Side-chain choices in a minibinder for a bacterial EthD protein

The target is a bacterial EthD domain-containing protein: MAHGSGKLGPMVRLFAFLTRRSELSHEEFLDHWLNVHGPLIAGTPELARHIRRYEQHPRAEAGPMSGSEHCDGVTVQHFDSADDLWAFTAEPAYAELIAPDEAALLDLQRLVWVITGEPTVVIGDGTSTGGVGGDVAGA

The starting design is a helical minibinder of 67 residues: IQELINQIYEVIDDPSLSKEEKEKKVKELVKKVYEEMKKLGGNKPEAGRAGFELNKAVAHLYYVLLQ

Structure prediction before any mutation:
């Protein structure tokens, strides 16, 4: 099975914008999210096998306001296809292990998420394919 | 499957049930949801969407249980 950035099917990405439960400080949220929640998913093969890449992006401390005061971090998960994302959400292990942990960690009513397709690069080095003209014609 | 998920929310919202009764009844309904999802072909979009909705309902249960 071909994985990766080939043109066989559209990769999708899930972005989840997380707001902590009001009972938690930002620091308590980060401790649990980074040291328990993420590793729980990564350490559960039934779940992890569906995910190409999983990143946890804590709210930055880069100024007076690094984002809305209600958002504590962003989860980014990459899937080789939407079918892989749906297989992930259909795993019994999700309801059994992850949903309870989410309830203890997150303000679920403020959770925002979006599934995105392939990004358009506006600034940055373009992808260059050697020798073949390097353009997107072969895509 | 949506009918079963609706029943999960009805159980969660039932003020006559204890937290323990809610958890037990929801777990029974969750099993029925997975039985129906299996008929759809586990990694098909319909099963995944059903899983997404089920996961939200279960998270809501545990949110209520924490109150």
């Amino acid at each position: 099975m071909a994985h990766g950035s080939g043109k066989l099917g559209p990769m999708v990405r899930l972005f989840a914008f997380l707001t902590r439960r009001s009972e938690l400080s930002h620091e308590e949220f980060l401790d649990h999210w980074l040291n328990v929640h993420g590793p729980l998913i990564a350490g559960t093969p039934e779940l992890a096998r569906h995910i190409r890449r999983y990143e946890q992006h804590p709210r930055a401390e880069a100024g007076p306001m690094s984002g809305s005061e209600h958002c504590d971090g962003v989860t980014v998960q990459h899937f080789d296809s939407a079918d892989d994302l749906w297989a992930f959400t259909a795993e019994p292990a999700y309801a059994e292990l992850i949903a309870p942990d989410e309830a203890a960690l997150l303000d679920l009513q403020r959770l925002v998420w979006v599934i995105t397709g392939e990004p358009t690069v506006v600034i940055g080095d373009g992808t260059s394919t050697g020798g073949v003209g390097g353009d997107v014609a072969g895509a | 499957i949506q009918e079963l998920i609706n029943q999960i929310y009805e159980v969660i919202d039932d003020p006559s049930l204890s937290k323990e009764e809610k958890e037990k009844k929801v777990k029974e309904l969750v099993k029925k949801v997975y039985e129906e999802m299996k008929k759809l072909g586990g990694n098909k979009p319909e099963a995944g969407r059903a899983g997404f909705e089920l996961n939200k309902a279960v998270a809501h249960l545990y949110y209520v249980l924490l109150q």

The site is a mostly helical stretch of the target, roughly from Asp83 to Leu108, joined by Trp113 from a strand and Arg21 from a loop. The binder lays its third helix along this surface, with Pro45 near the target's Trp86 and Leu66 near its Ala104, while the second helix adds Tyr34 and Met37. All structures and binding effects here are predictions, and none comes from a measurement. Each mutant is compared with the baseline, the best design up to that point.

In silico, P45E/E46A should raise affinity for the target greatly. Near the start of the binder's third helix, Glu45 rests against the target's Trp86 as proline did, and position 46 has no stable partner before or after. The binder's Tyr34 also gains contact with the target's Glu91. These modest changes do not explain so large an effect, and neither mutation can be credited alone. Both enter the baseline.

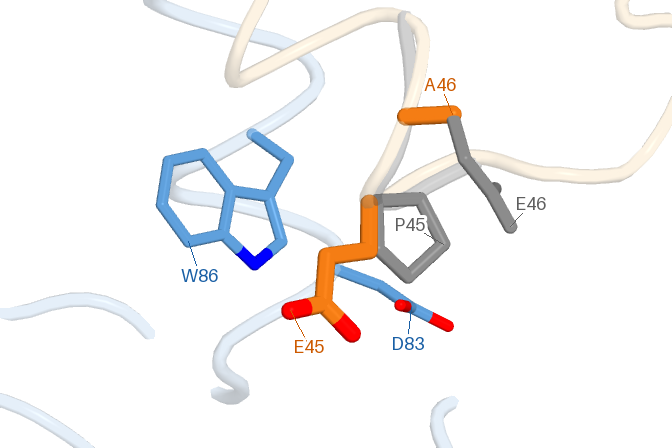
P45E/E46A beside the target's Asp83 and Trp86, with old side chains in gray, new ones in orange and target residues in blue. Only one of the repeated predictions is pictured each time, with dashes for its possible hydrogen bonds; the text follows the consensus of the predictions, so the two can differ.

The F52A/N55H mutant, set against the baseline, is predicted to be a far weaker binder. In the middle of the third helix, Phe52 had leaned on the target's Trp113, while Asn55 met the target's Tyr94 and hydrogen-bonded to its backbone at Thr89 and Ala95. The mutant has no reliable bound arrangement. Removing the phenyl ring may leave a hollow, though this pair alone cannot separate the two effects.

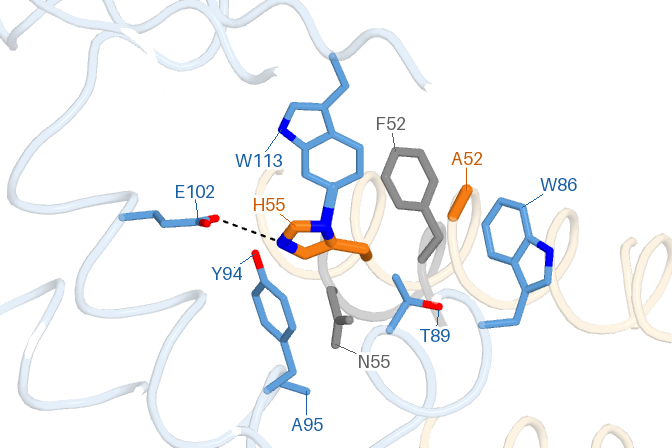
F52A/N55H with the target's Trp86, Thr89, Tyr94, Ala95, Glu102 and Trp113.

K44R/E45D renders the binder much less potent in the predictions, although both charges are preserved. Lys44 lay against the target's Asp83, whereas arginine only grazes Asp83 and Trp86. Asp45 hydrogen-bonds to that tryptophan in place of glutamate's packing, and the binder's Tyr34 loses the target's Glu91. Side-chain length and shape seem to matter at this end of the helix.

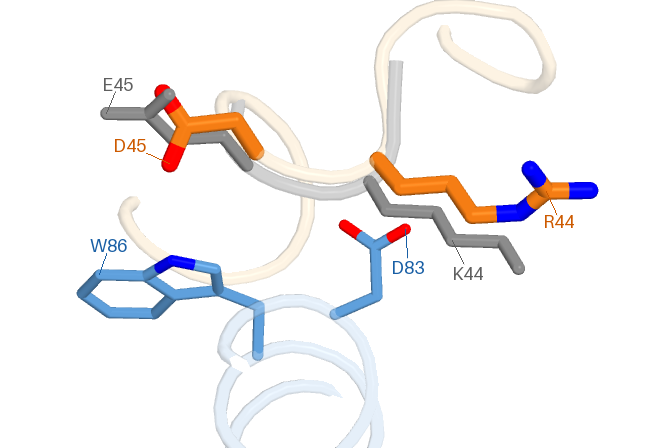
K44R/E45D with the target's Asp83 and Trp86.

N55H alone is expected to leave the binder better able to bind. Histidine gives up asparagine's hydrogen bonds to the target backbone, but its ring nestles among the target's Tyr94, Ala95, Ala99, Glu102 and Trp113 and hydrogen-bonds to Glu102. A flat, polar ring plausibly suits a pocket that combines aromatic walls with an acid.

Elsewhere, the binder's Tyr34 trades its contact with the target's Glu91 for a hydrogen bond to the Pro92 backbone, and the binder's Leu54 and Tyr63 reach the target's Ala95 and Leu108, respectively. N55H joins the baseline, and its result points to F52A as the likely problem in the earlier pair.

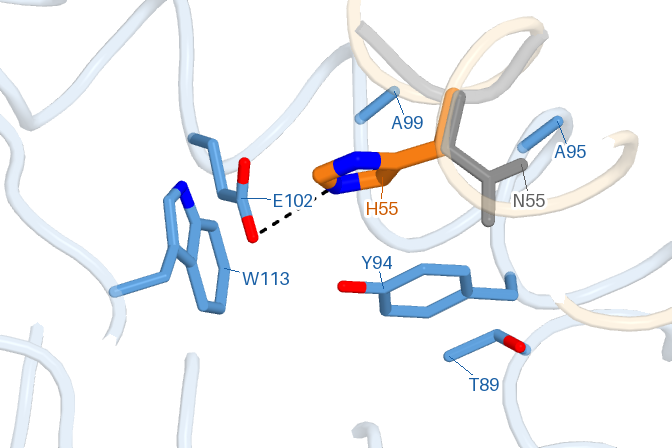
N55H among the target's Thr89, Tyr94, Ala95, Ala99, Glu102 and Trp113.

By computation, A47M/G48F should lower affinity sharply. The binder's Gly48 made a backbone hydrogen bond to the target's Thr89. Phenylalanine instead meets the target's Leu85, Trp86, Trp113 and Ile115, while Met47 loses alanine's faint contact with the target's Ala90. The binder shifts: its Lys44 gains a salt bridge to the target's Asp83, but its Glu45 and Arg49 leave Trp86 and its Tyr34 loses the hydrogen bond. Glycine probably permits a close approach that the new contacts cannot replace.

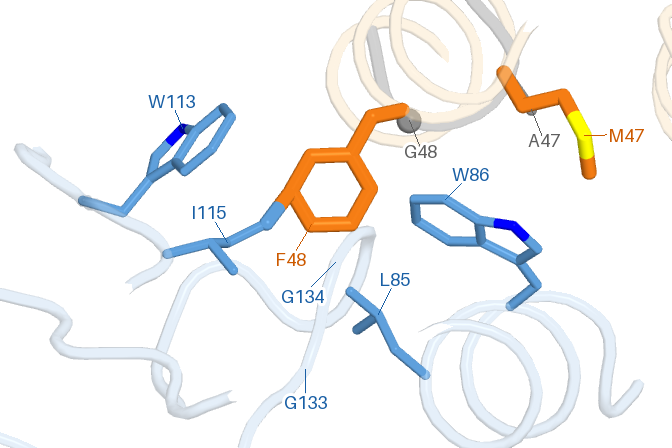
A47M/G48F near the target's Leu85, Trp86, Trp113 and Ile115, with the old binder laid onto the new pose.

Against the baseline, R49Y/L66E is modelled as a weaker binder. Tyr49 sits against the target's Trp86 just as arginine did. At the far end of the helix, Glu66 exchanges leucine's contact with the target's Ala104 for a salt bridge to its Arg21, and the binder's Tyr63 loses the target's Leu108. Salt bridges often gain little where water competes for the charges, but either mutation could be responsible for the decline.

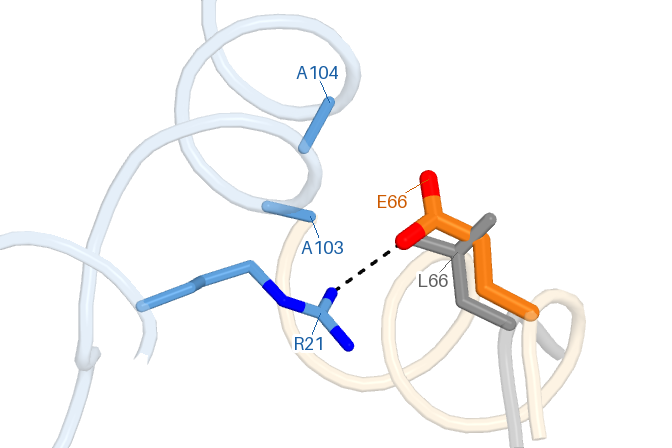
L66E with the target's Arg21, Ala103 and Ala104.

R49K/H55M is predicted to make the binder far less potent. Lys49 only brushes the target's Trp86, lacking the flat group that arginine can lay against a ring. Met55 keeps the target's Tyr94 but loses the rest of histidine's pocket, including the hydrogen bond to Glu102. The binder's Tyr34 hydrogen bond and Tyr63 contact also go. The poorly filled pocket looks like the larger cost, though it is not tested separately.

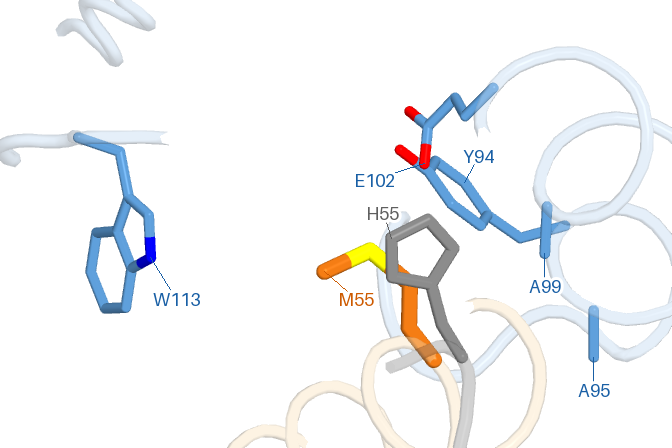
H55M with the target's Tyr94, Ala95, Ala99, Glu102 and Trp113.

The E45W mutant is expected to be less able to bind the target. Both the old and new side chains lie against the target's Trp86, so the contacts do not explain the difference. One possibility is that glutamate helps the binder itself, since a negative charge tends to stabilize the beginning of a helix.

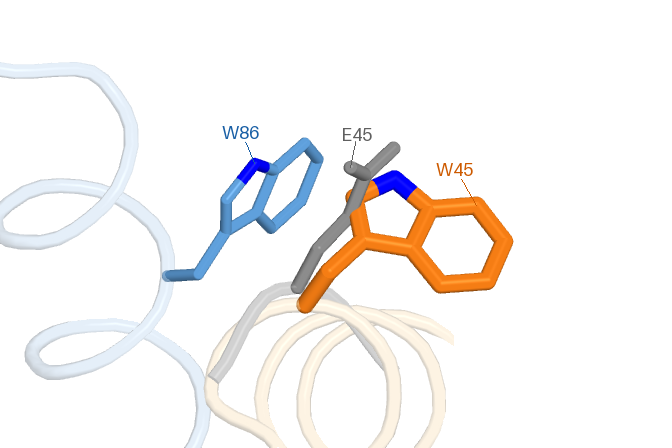
E45W beside the target's Trp86.

In silico, G51I/A59W should reduce affinity severely. Both positions are small residues on the binding face of the third helix: Gly51 skimmed the target's Thr89, Ala90 and Tyr94, and Ala59 fitted against its Ala99 and Leu108. With both enlarged, no convincing complex emerges. The likely reason is that one or both bulky side chains hold the helix off the surface.

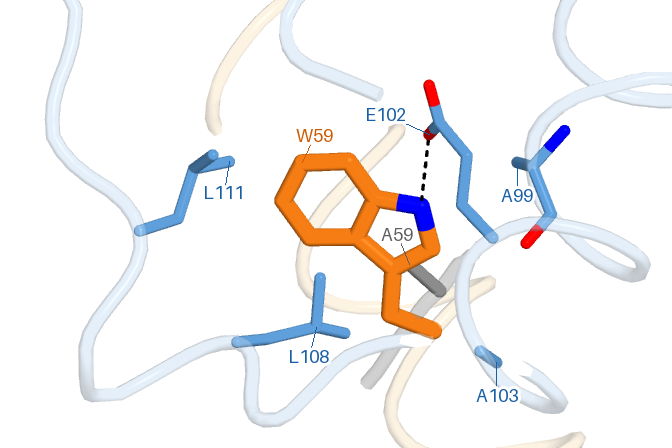
A59W with the target's Ala99, Glu102, Ala103, Leu108 and Leu111.

Compared with the baseline, Y34K/H55T is computed to be a much weaker binder. Tyr34, on the binder's second helix, had rested on the target's Pro92 and hydrogen-bonded to its backbone, while His55 filled the pocket by the target's Glu102. The mutant cannot be placed with confidence. Threonine is probably too short to span that pocket, and lysine offers proline no ring to lie against, so both may contribute.

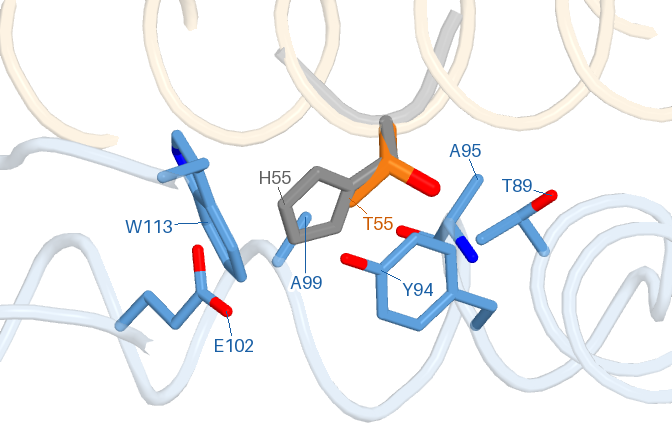
H55T laid onto the baseline pose, with the target's Thr89, Tyr94, Ala95, Ala99, Glu102 and Trp113.

L66F leaves the binder's predicted potency about where it was. Phenylalanine keeps leucine's contact with the target's Ala104 and adds its neighbor Ala103. Extra nonpolar surface at the tip of the helix apparently buys little, and the baseline retains leucine.

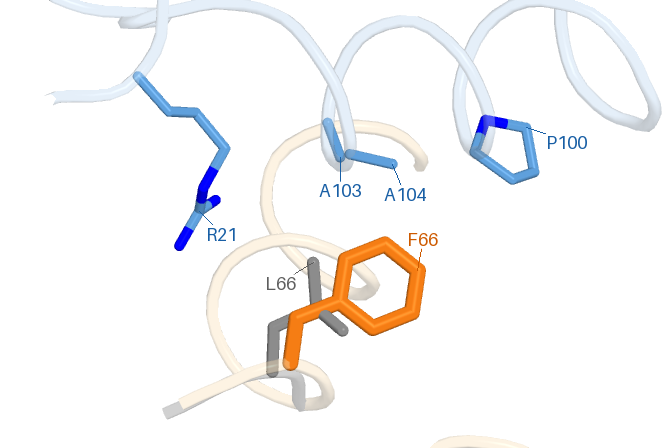
L66F with the target's Arg21, Pro100, Ala103 and Ala104.

H55N/A59L is expected to leave the binder far less able to bind. It removes the histidine ring from its pocket and puts a larger side chain where the binder's Ala59 met the target's Ala99 and Leu108, and no dependable pose results. Earlier designs docked with Asn55, so the reversal alone seems insufficient to explain this. Crowding by Leu59 is a reasonable suspect.

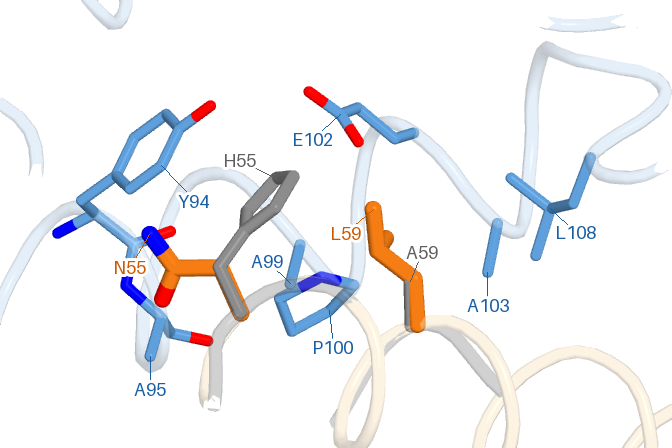
H55N/A59L laid onto the baseline pose, with target residues including Tyr94, Ala99, Glu102 and Leu108.

According to the modelling, V30D should lower affinity greatly. Val30, in the binder's second helix, makes only glancing contact with the target's Glu96, yet the mutant has no well-defined binding position. Aspartate may repel that glutamate, or a charge in place of a nonpolar side chain may disturb the packing of the binder's own helices.

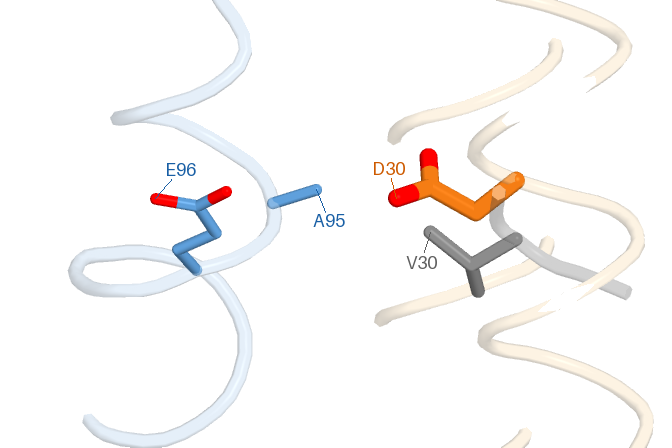
V30D near the target's Ala95 and Glu96.

The L66N mutant is predicted to be roughly equivalent to the baseline as a binder. Asparagine just skirts the target's Ala103 and Ala104, where leucine sat against Ala104. Together with L66F, this suggests that packing at position 66 contributes little. Leucine stays.

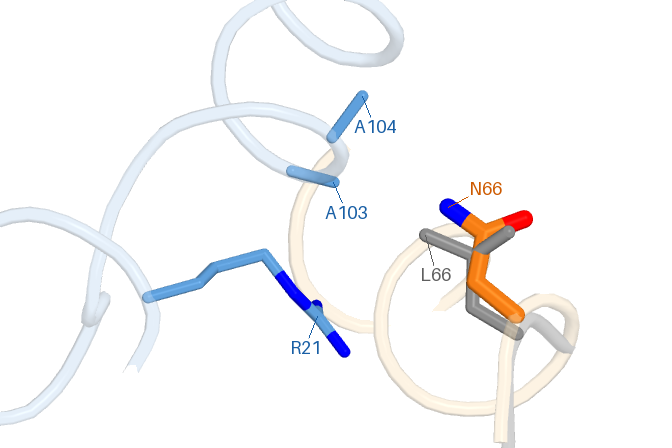
L66N with the target's Arg21, Ala103 and Ala104.

E45G/F52H renders the binder far less potent in the calculations. Glycine removes the side chain that touched the target's Trp86 and tends to loosen helices. Histidine puts a smaller, more polar ring where the binder's Phe52 met the target's Thr89, Tyr94 and Trp113. The bound arrangement becomes uncertain, as it did with F52A/N55H, which fits a need for phenylalanine without isolating it.

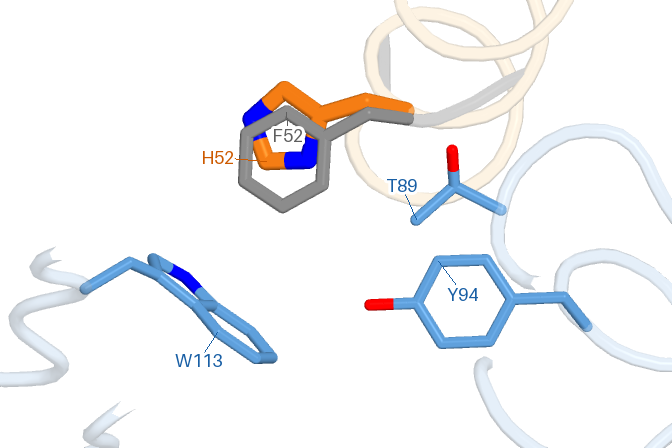
F52H laid onto the baseline pose, with the target's Thr89, Tyr94 and Trp113.

Y62V is expected to leave the binder about as able to bind as before. Late in the third helix, valine preserves tyrosine's contact with the target's Pro100 and adds Ala103, while the binder's Tyr63 loses the target's Leu108. A smaller nonpolar group seems sufficient here, but brings no clear gain, so Tyr62 remains.

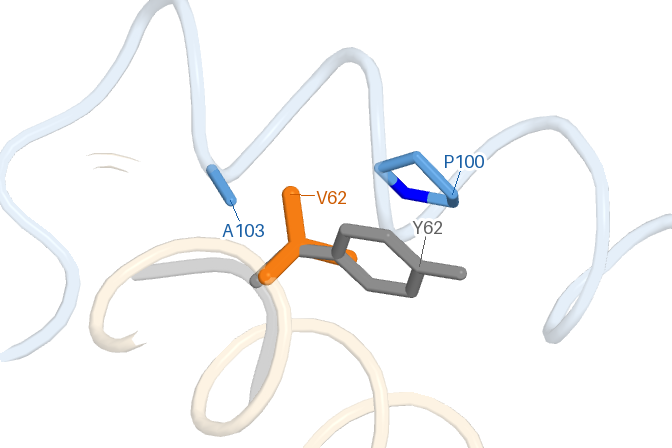
Y62V with the target's Pro100 and Ala103.

In silico, K44I should cut affinity substantially. Isoleucine touches the target's Ala82 instead of Asp83. Farther along the interface, the binder's Tyr34 loses its hydrogen bond to the target's Pro92, and its His55 loses contact with the target's Ala95. A long, positive side chain may suit the acidic neighbor better, although K44R/E45D suggests that keeping the charges at this end is no guarantee.

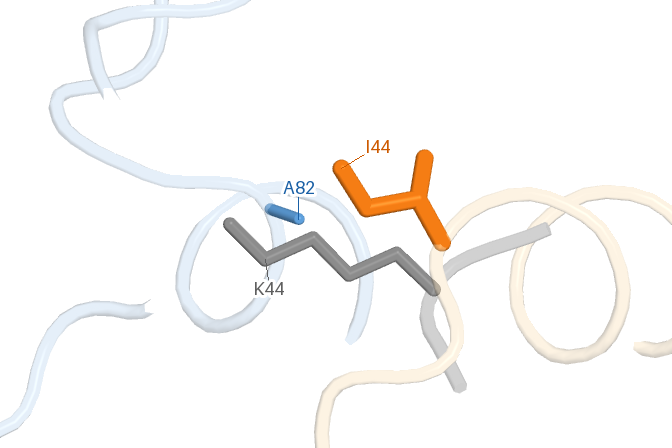
K44I beside the target's Ala82, with the old binder laid onto the new pose.

The best design of the series carries P45E/E46A/N55H. It has a confidently modelled interface and is predicted to bind far better than the start: IQELINQIYEVIDDPSLSKEEKEKKVKELVKKVYEEMKKLGGNKEAAGRAGFELHKAVAHLYYVLLQ

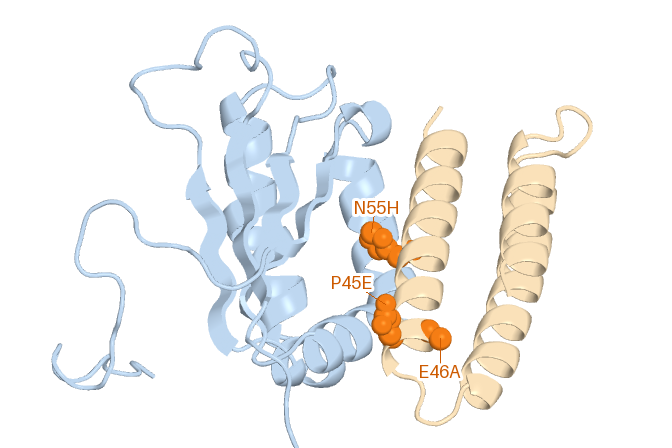
The whole final complex, with the target in pale blue, the binder in pale orange and side chains that differ from the start as orange spheres.

For this target, the predictions favor a closely seated helix with rings at its center. His55 has the most direct support, filling the pocket by the target's Tyr94 and Trp113 and hydrogen-bonding to its Glu102. Paired mutations suggest keeping a nonpolar aromatic ring at binder position 52 and very small residues at 48, 51 and 59. Near the target's Asp83 and Trp86, the preferred binder residues are Lys44, Glu45 and Arg49, with Ala46 carried alongside. On the second helix, the predictions favor nonpolar Val30 and, less directly, Tyr34 against the target's Pro92.

Binder positions 62 and 66 look more forgiving, accepting valine at the former and phenylalanine or asparagine at the latter. The predictions argue against bulk where the helix lies closest to the target, an acid at position 30, and swapping Lys44 or Glu45 for a greasy side chain. They also give little reason to chase a new salt bridge or hydrogen bond at the edge of the site at the expense of packing already in place.